# Mutating a nanobody against a DUF309 domain-containing protein

The surface this nanobody covers is mostly helical, mixing hydrophobic and charged side chains, with acidic loops alongside. It belongs to a DUF309 domain-containing protein from a Planctomycetota bacterium. All structures and outcomes here are computational predictions, untested by experiment.

Target sequence: MPRIEPEEQDFDPEEFSEADAERAFAEGVRLFNAGDYHAAHEALEQCWLATEGADSDLFKGLIQAAICMYHFRRANLAGARKLYSGHRKLLGPYLPERRGLDLDGFLAAMQRTMRPVLRARADEDVSFELEERPILRLIPRPGSGGSPQPRASGSL

Starting nanobody: QVQLVESGGGSAQPGGSLRLSCAVSGSLPSSVLLGWFRQAPGKQRELVARIVNTKPFINYADSVKGRFTISRDNGWNTVYLQSNSLKPEDSAVYYCNVRPLDLDETDSKRYWGQGTQVTVSS

Co-folded model of the target and the binder:
Amino acid sequence: MPRIEPEEQDFDPEEFSEADAERAFAEGVRLFNAGDYHAAHEALEQCWLATEGADSDLFKGLIQAAICMYHFRRANLAGARKLYSGHRKLLGPYLPERRGLDLDGFLAAMQRTMRPVLRARADEDVSFELEERPILRLIPRPGSGGSPQPRASGSL
Amino acid sequence: QVQLVESGGGSAQPGGSLRLSCAVSGSLPSSVLLGWFRQAPGKQRELVARIVNTKPFINYADSVKGRFTISRDNGWNTVYLQSNSLKPEDSAVYYCNVRPLDLDETDSKRYWGQGTQVTVSS
Repeated sequence: MPRIEPEEQDFDPEEFSEADAERAFAEGVRLFNAGDYHAAHEALEQCWLATEGADSDLFKGLIQAAICMYHFRRANLAGARKLYSGHRKLLGPYLPERRGLDLDGFLAAMQRTMRPVLRARADEDVSFELEERPILRLIPRPGSGGSPQPRASGSL
Repeated sequence: QVQLVESGGGSAQPGGSLRLSCAVSGSLPSSVLLGWFRQAPGKQRELVARIVNTKPFINYADSVKGRFTISRDNGWNTVYLQSNSLKPEDSAVYYCNVRPLDLDETDSKRYWGQGTQVTVSS
């Protein structure tokens, strides 16, 4: 074991508050919906690092969805398939909705976008257009207004 | 297999100090949260302090902020908790903890030491 260097100094460089976690969650959702998957996973990781409670696997599942899409964009189909499977396993217990997010709709959108990857043979090129990317949608709060949504259904 | 061995617990007077150490060995992933939790009799285990080895992220419980400092050696083989201005309410068993930050795994793993007792006289 190399030399030990104990610290006696007061040290508090980047403490992360509950308010910081809420901002990181909102930013992660925004970045995911913008298609910036690398930045989305970084923001969601901050929430995840701060969480030991019931939402820990929610954040990890959303992180895996972001990494899945990051891999897809980079043509790493094996990585994309692994994270696709993982995000479904992690998010499943939170269906249909958690923290205001429509997770039923999200899993359907991920499946639709990922279907070419799941069907592809080793020698196939696959891609997706930005307009076809999955979106994390907020479920409207009581007041019966409902929000406009671009699509309610996906094919199996 | 990860092993965690705490040391440095014992008795202190109010206003005193103790330095806890946690020796970390075994196969760790490259990115982890390392830290300290404590449990007083009849209470739930609570976070004290933790740090990430790959980025400048740190957590302190509000009850210890400004009094306790988490640190580590250069190799991340030892994590320390410098516990100053001790109060009777700091009396608890202190546990070292490692949380792997494997973003591509679905199982949640946590590794815990056996704990070291801190007792502050009332």

Numbering runs sequentially along each chain, without an antibody scheme. Initially, the binder's CDR2 lies against target P13, E14, F16 and L49, while CDR3 reaches from target W48 to L90. A script mutates the incumbent, meaning the best design so far, and mutations carry forward only when their design replaces it.

## R99K and E105L

Together, R99K and E105L are predicted to weaken binding greatly. In the incumbent, binder R99 rests on target W48, forms a salt bridge with E52 and hydrogen-bonds to the backbone of W48 and T51. Binder E105 uses its backbone to bond to target K60 and Q64. The variant cannot be placed reliably. Lysine may be unable to reproduce arginine's branching network, though E105L could also contribute.

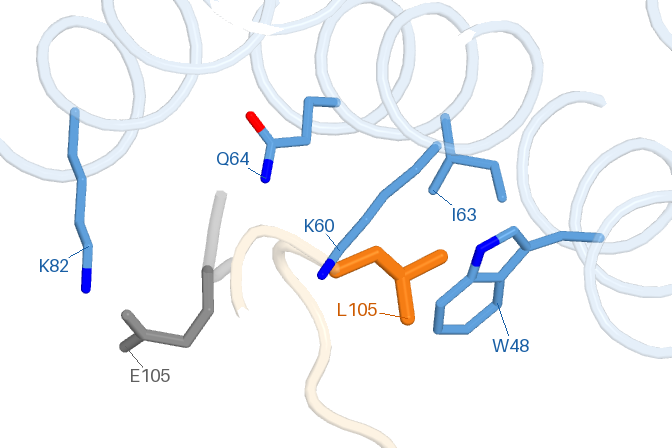
E105L overlaid on the incumbent's pose, with the old side chain gray, the new one orange and target residues, including K60 and Q64, blue. The close-ups each come from a single predicted structure, whose polar contacts are dashed; the text follows the consensus of the predictions, so the two can differ.

## R50N and L101F

With R50N and L101F, predicted affinity decreases. Binder R50 normally pairs with target E52 and bonds to the L49 backbone, while binder L101 lies against target W48 and L49. No dependable pose emerges, but asparagine lacks arginine's charge and reach, and phenylalanine may be too bulky.

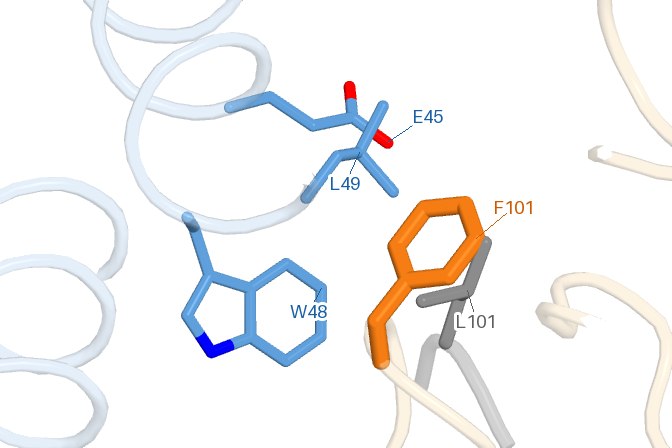
L101F overlaid on the incumbent's pose beside target E45, W48 and L49.

## L33V and P56K

L33V and P56K leave predicted binding about the same, so the incumbent stays. The shorter valine only grazes target L49, and the lysine contacts target D12 where proline met E14. New bonds appear elsewhere, including a salt bridge from binder E105 to target K82, yet bring no net benefit.

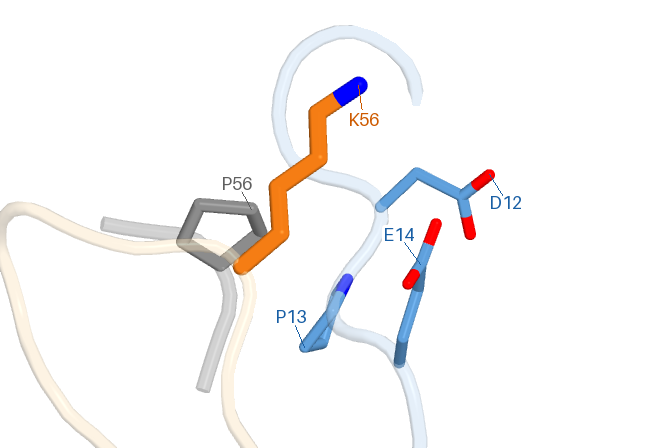
P56K beside target D12, P13 and E14.

## P56N, R99L, L101V and L103V

The design carrying P56N, R99L, L101V and L103V is predicted to bind worse. Its placement is uncertain. Leucine cannot make binder R99's polar contacts, and the valines shorten two side chains that cover target W48, L49, I63 and I67 between them. Either loss could matter, as could replacing the proline beside target E14.

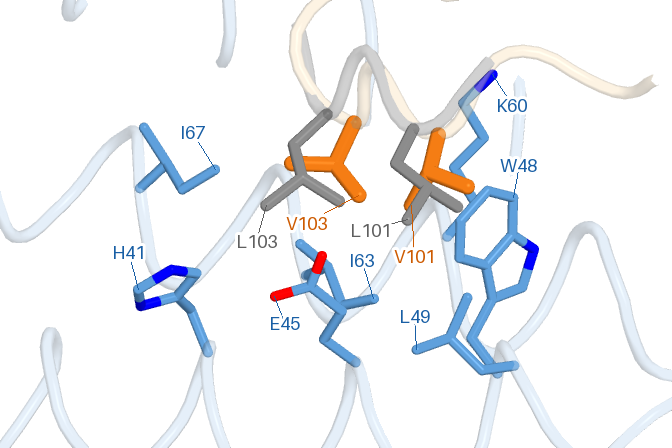
L103V and L101V with target W48, L49, I63 and I67.

## D104Y and T106V

D104Y and T106V are predicted to strengthen binding, and this design becomes the incumbent. Binder position 104 gives up a salt bridge with target K82, but its new ring packs against I67, K82 and L83 and hydrogen-bonds to H71. Binder V106 loses threonine's hydrogen bond to target K89 while staying against G86, K89 and L90. This patch seems to reward nonpolar coverage, although neither mutation is tested alone.

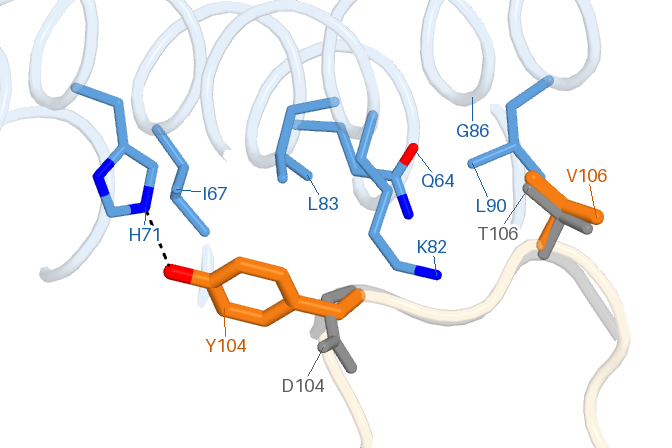
T106V and D104Y with target I67, H71, K82, L83 and L90.

## D102Q and L103A

Predicted binding is much weaker with D102Q and L103A. Binder position 102 loses its backbone hydrogen bond to target K60. The alanine still touches target W48 and bonds to Q64, but no longer reaches I63 or I67. Neighboring binder Y104 also loses target H71 and L83, suggesting that the disturbance spreads along the loop.

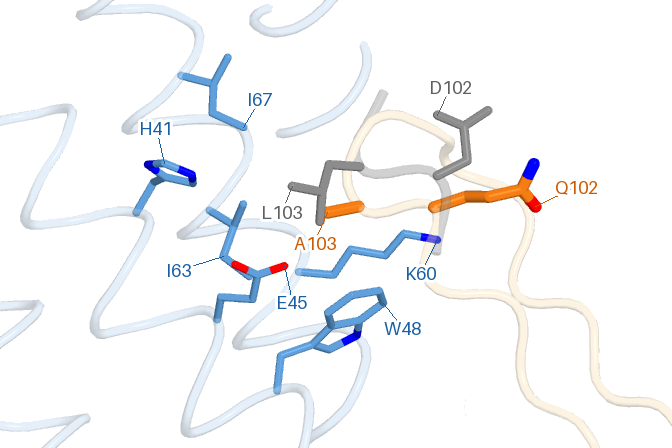
L103A and D102Q with target W48, K60, I63 and I67.

## R99W and L103D

R99W with L103D is far inferior by the score, and the model finds no convincing placement. Tryptophan cannot replace arginine's salt bridge to target E52. Aspartate would put a charge against target W48, I63 and I67, where shedding its surrounding water is probably costly.

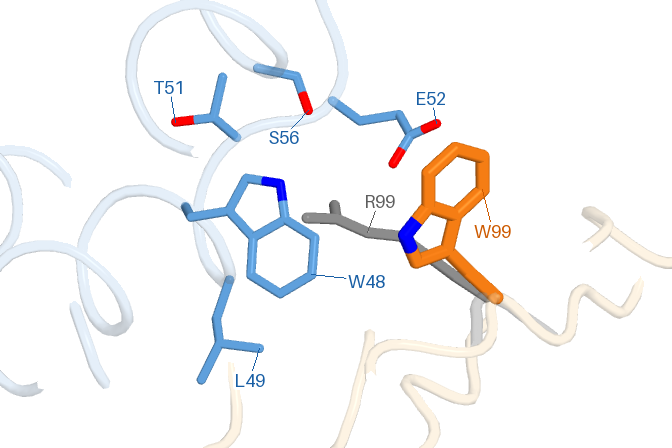
R99W overlaid on the incumbent's pose near target W48, T51 and E52.

## V52I and L101P

Predicted affinity decreases sharply after V52I and L101P. In the incumbent, both binder positions touch target L49, and position 101 also meets target W48. Without a trustworthy new pose, the cause is conjecture: proline may distort CDR3 by restricting its backbone, or isoleucine may crowd its neighbors.

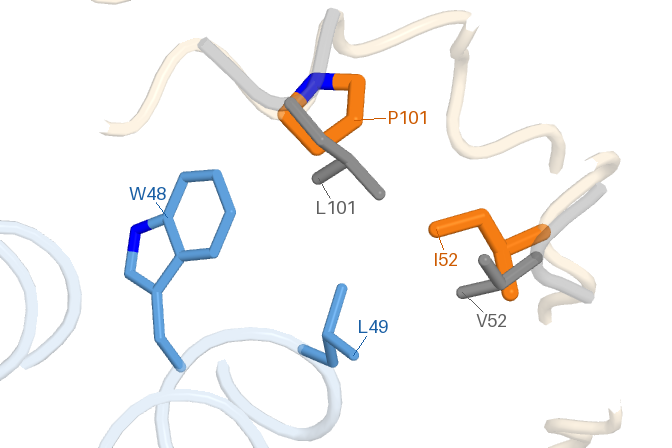
L101P and V52I beside target W48 and L49.

## R50S, N59M, R99H and L103S

Combining R50S, N59M, R99H and L103S is predicted to weaken binding severely. It removes two arginines paired with target E52, an asparagine bonded to the target F16 backbone, and the leucine against target W48, I63 and I67. The pose is unresolved, plausibly because so many attachment points change at once.

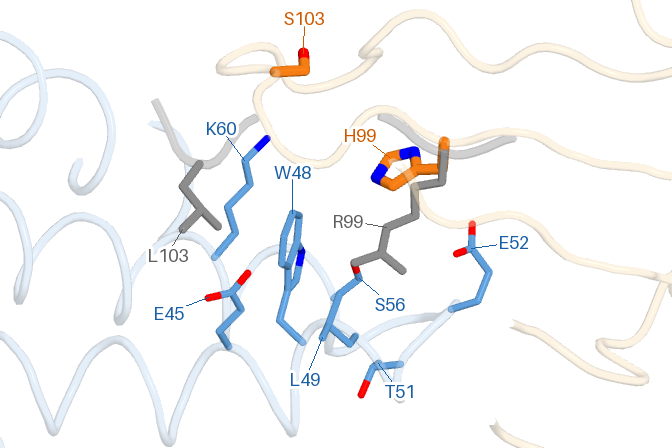
R99H and L103S overlaid on the incumbent's pose near target W48, E52 and K60.

## L33I, P56G, I58M and Y104R

With L33I, P56G, I58M and Y104R, the design is inferior by the score. Binder position 33 remains marginal, and glycine gives up proline's faint contacts. Methionine still meets target P13 but lacks the backbone bond to F16. Arginine merely brushes target I67, K82 and L83, with no bond to H71. Its positive charge may sit poorly beside target K82, though the CDR2 losses could matter too.

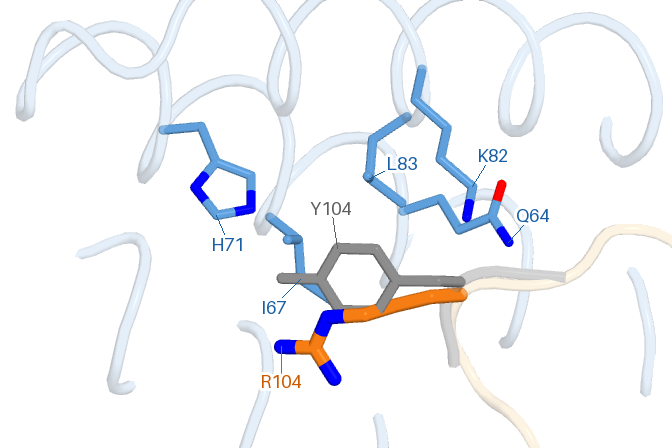
Y104R with target I67, H71, K82 and L83.

## T54S, P56S, D102N and R110K

Predicted binding is weaker with T54S, P56S, D102N and R110K. Binder position 54 makes no lasting contact either way, binder S56 gains a hydrogen bond to the target E14 backbone, and the lysine preserves the salt bridge to target E52. The visible loss is binder position 102's backbone bond to target K60, a possible but unproven cause.

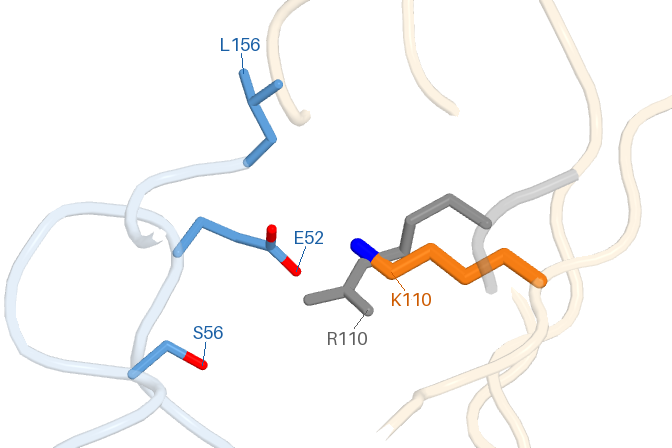
R110K beside target E52 and S56.

## S31T, V32Y, P100A and D107E

Predicted affinity increases with S31T, V32Y, P100A and D107E, so all four join the incumbent. Binder T31 now packs against and hydrogen-bonds to target E45, where serine had no stable contact. Binder E107 turns a glancing contact with target K60 into a backbone hydrogen bond.

Binder Y32 stays off the target and binder A100, like the proline, only skims target W48, so any contribution from them is probably indirect. Elsewhere, binder L33 settles against target W48 and L49, while binder K55 loses its salt bridge to target E45. No single mutation can take the credit.

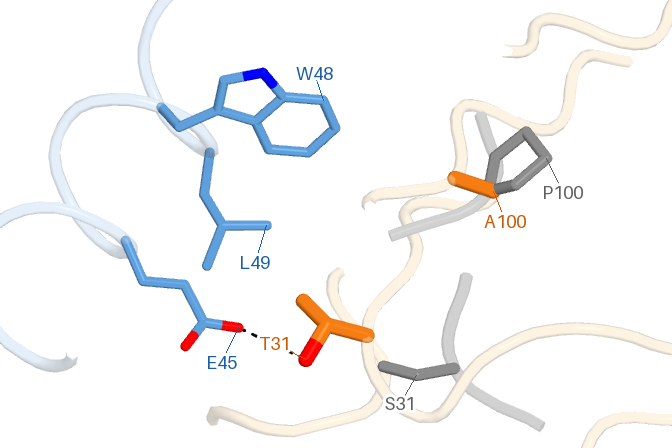
S31T and P100A with target E45, W48 and L49.

## L33T and I58L

By the score, L33T with I58L is about level with the incumbent, and neither is kept. Threonine retains target L49 but loses W48. Leucine keeps isoleucine's contacts, adding packing on target E14 and a backbone bond to F16. These changes may offset each other or simply matter little.

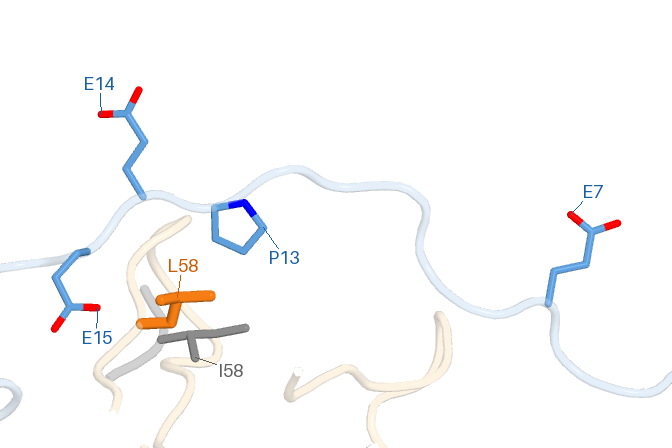
I58L beside target P13, E14 and E15.

## V52K, R99H, D102Q and Y104I

V52K, R99H, D102Q and Y104I give a design predicted to bind far worse. No reliable pose is available, but the old contacts suggest reasons. Lysine brings charge beside target L49, histidine is a short, mostly neutral partner for target E52, and isoleucine lacks the hydroxyl to bond to target H71. Glutamine may also disturb the backbone bond to target K60.

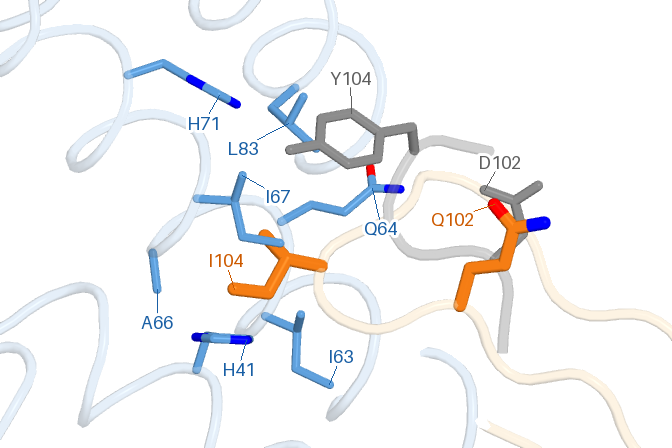
Y104I and D102Q overlaid on the incumbent's pose near target Q64, I67, H71 and L83.

## K55Y, F57R, E107R and R110Y

Predicted binding is far weaker with K55Y, F57R, E107R and R110Y. Binder Y55 gains contacts with target E45 and L49, binder R57 keeps target F16 and adds a bond to Q46, and binder R107 retains the backbone bond to target K60. However, binder Y110 forfeits the salt bridge to target E52, and binder R50, D102 and Y104 each lose a contact. These losses apparently outweigh the gains.

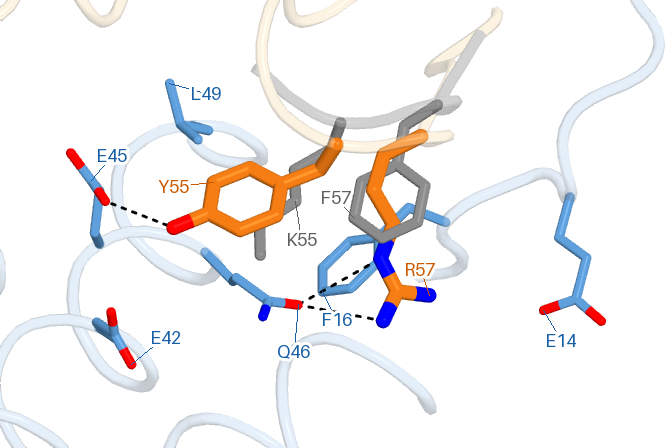
F57R and K55Y with target F16, E45, Q46 and L49.

## What this target wants from a binder

The best design carries S31T, V32Y, P100A, D104Y, T106V and D107E. It is far superior to the start by the score, and its interface is predicted with moderate confidence.

Final nanobody: QVQLVESGGGSAQPGGSLRLSCAVSGSLPSTYLLGWFRQAPGKQRELVARIVNTKPFINYADSVKGRFTISRDNGWNTVYLQSNSLKPEDSAVYYCNVRALDLYEVESKRYWGQGTQVTVSS

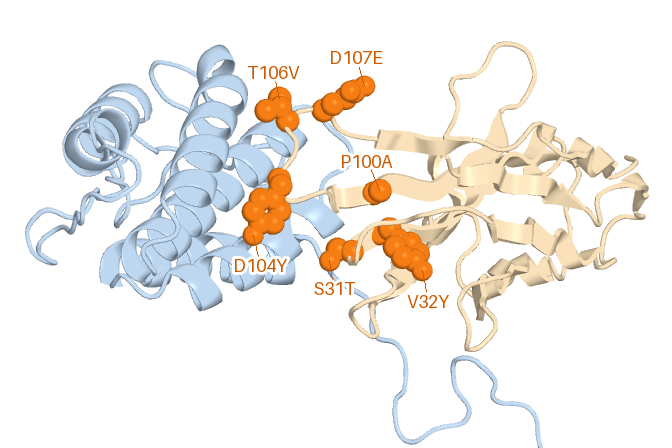
The whole final complex, with the target pale blue, the binder pale orange and side chains that differ from the start as orange spheres.

Because mutations always come in groups, preferences at single positions are inferences. The predictions favor arginines at binder positions 50, 99 and 110 around target E52, with the first two also bonding to the target backbone. They favor leucines at binder positions 101 and 103 for the hydrophobic surface spanning target W48 and I67. Further along, binder Y104 offers a ring for target I67 and L83 and a hydroxyl for H71, while binder V106 supplies a small nonpolar group near target G86 and L90.

The favored design also places binder T31 against target E45 and keeps the CDR3 backbone bonded to target K60 and Q64. Retaining binder D102 looks prudent, since every design replacing it is inferior by the score. Binder positions 33, 56 and 58 tolerate some variation. The predictions argue against replacing the three arginines, shrinking the CDR3 leucines or putting charge against the hydrophobic patches.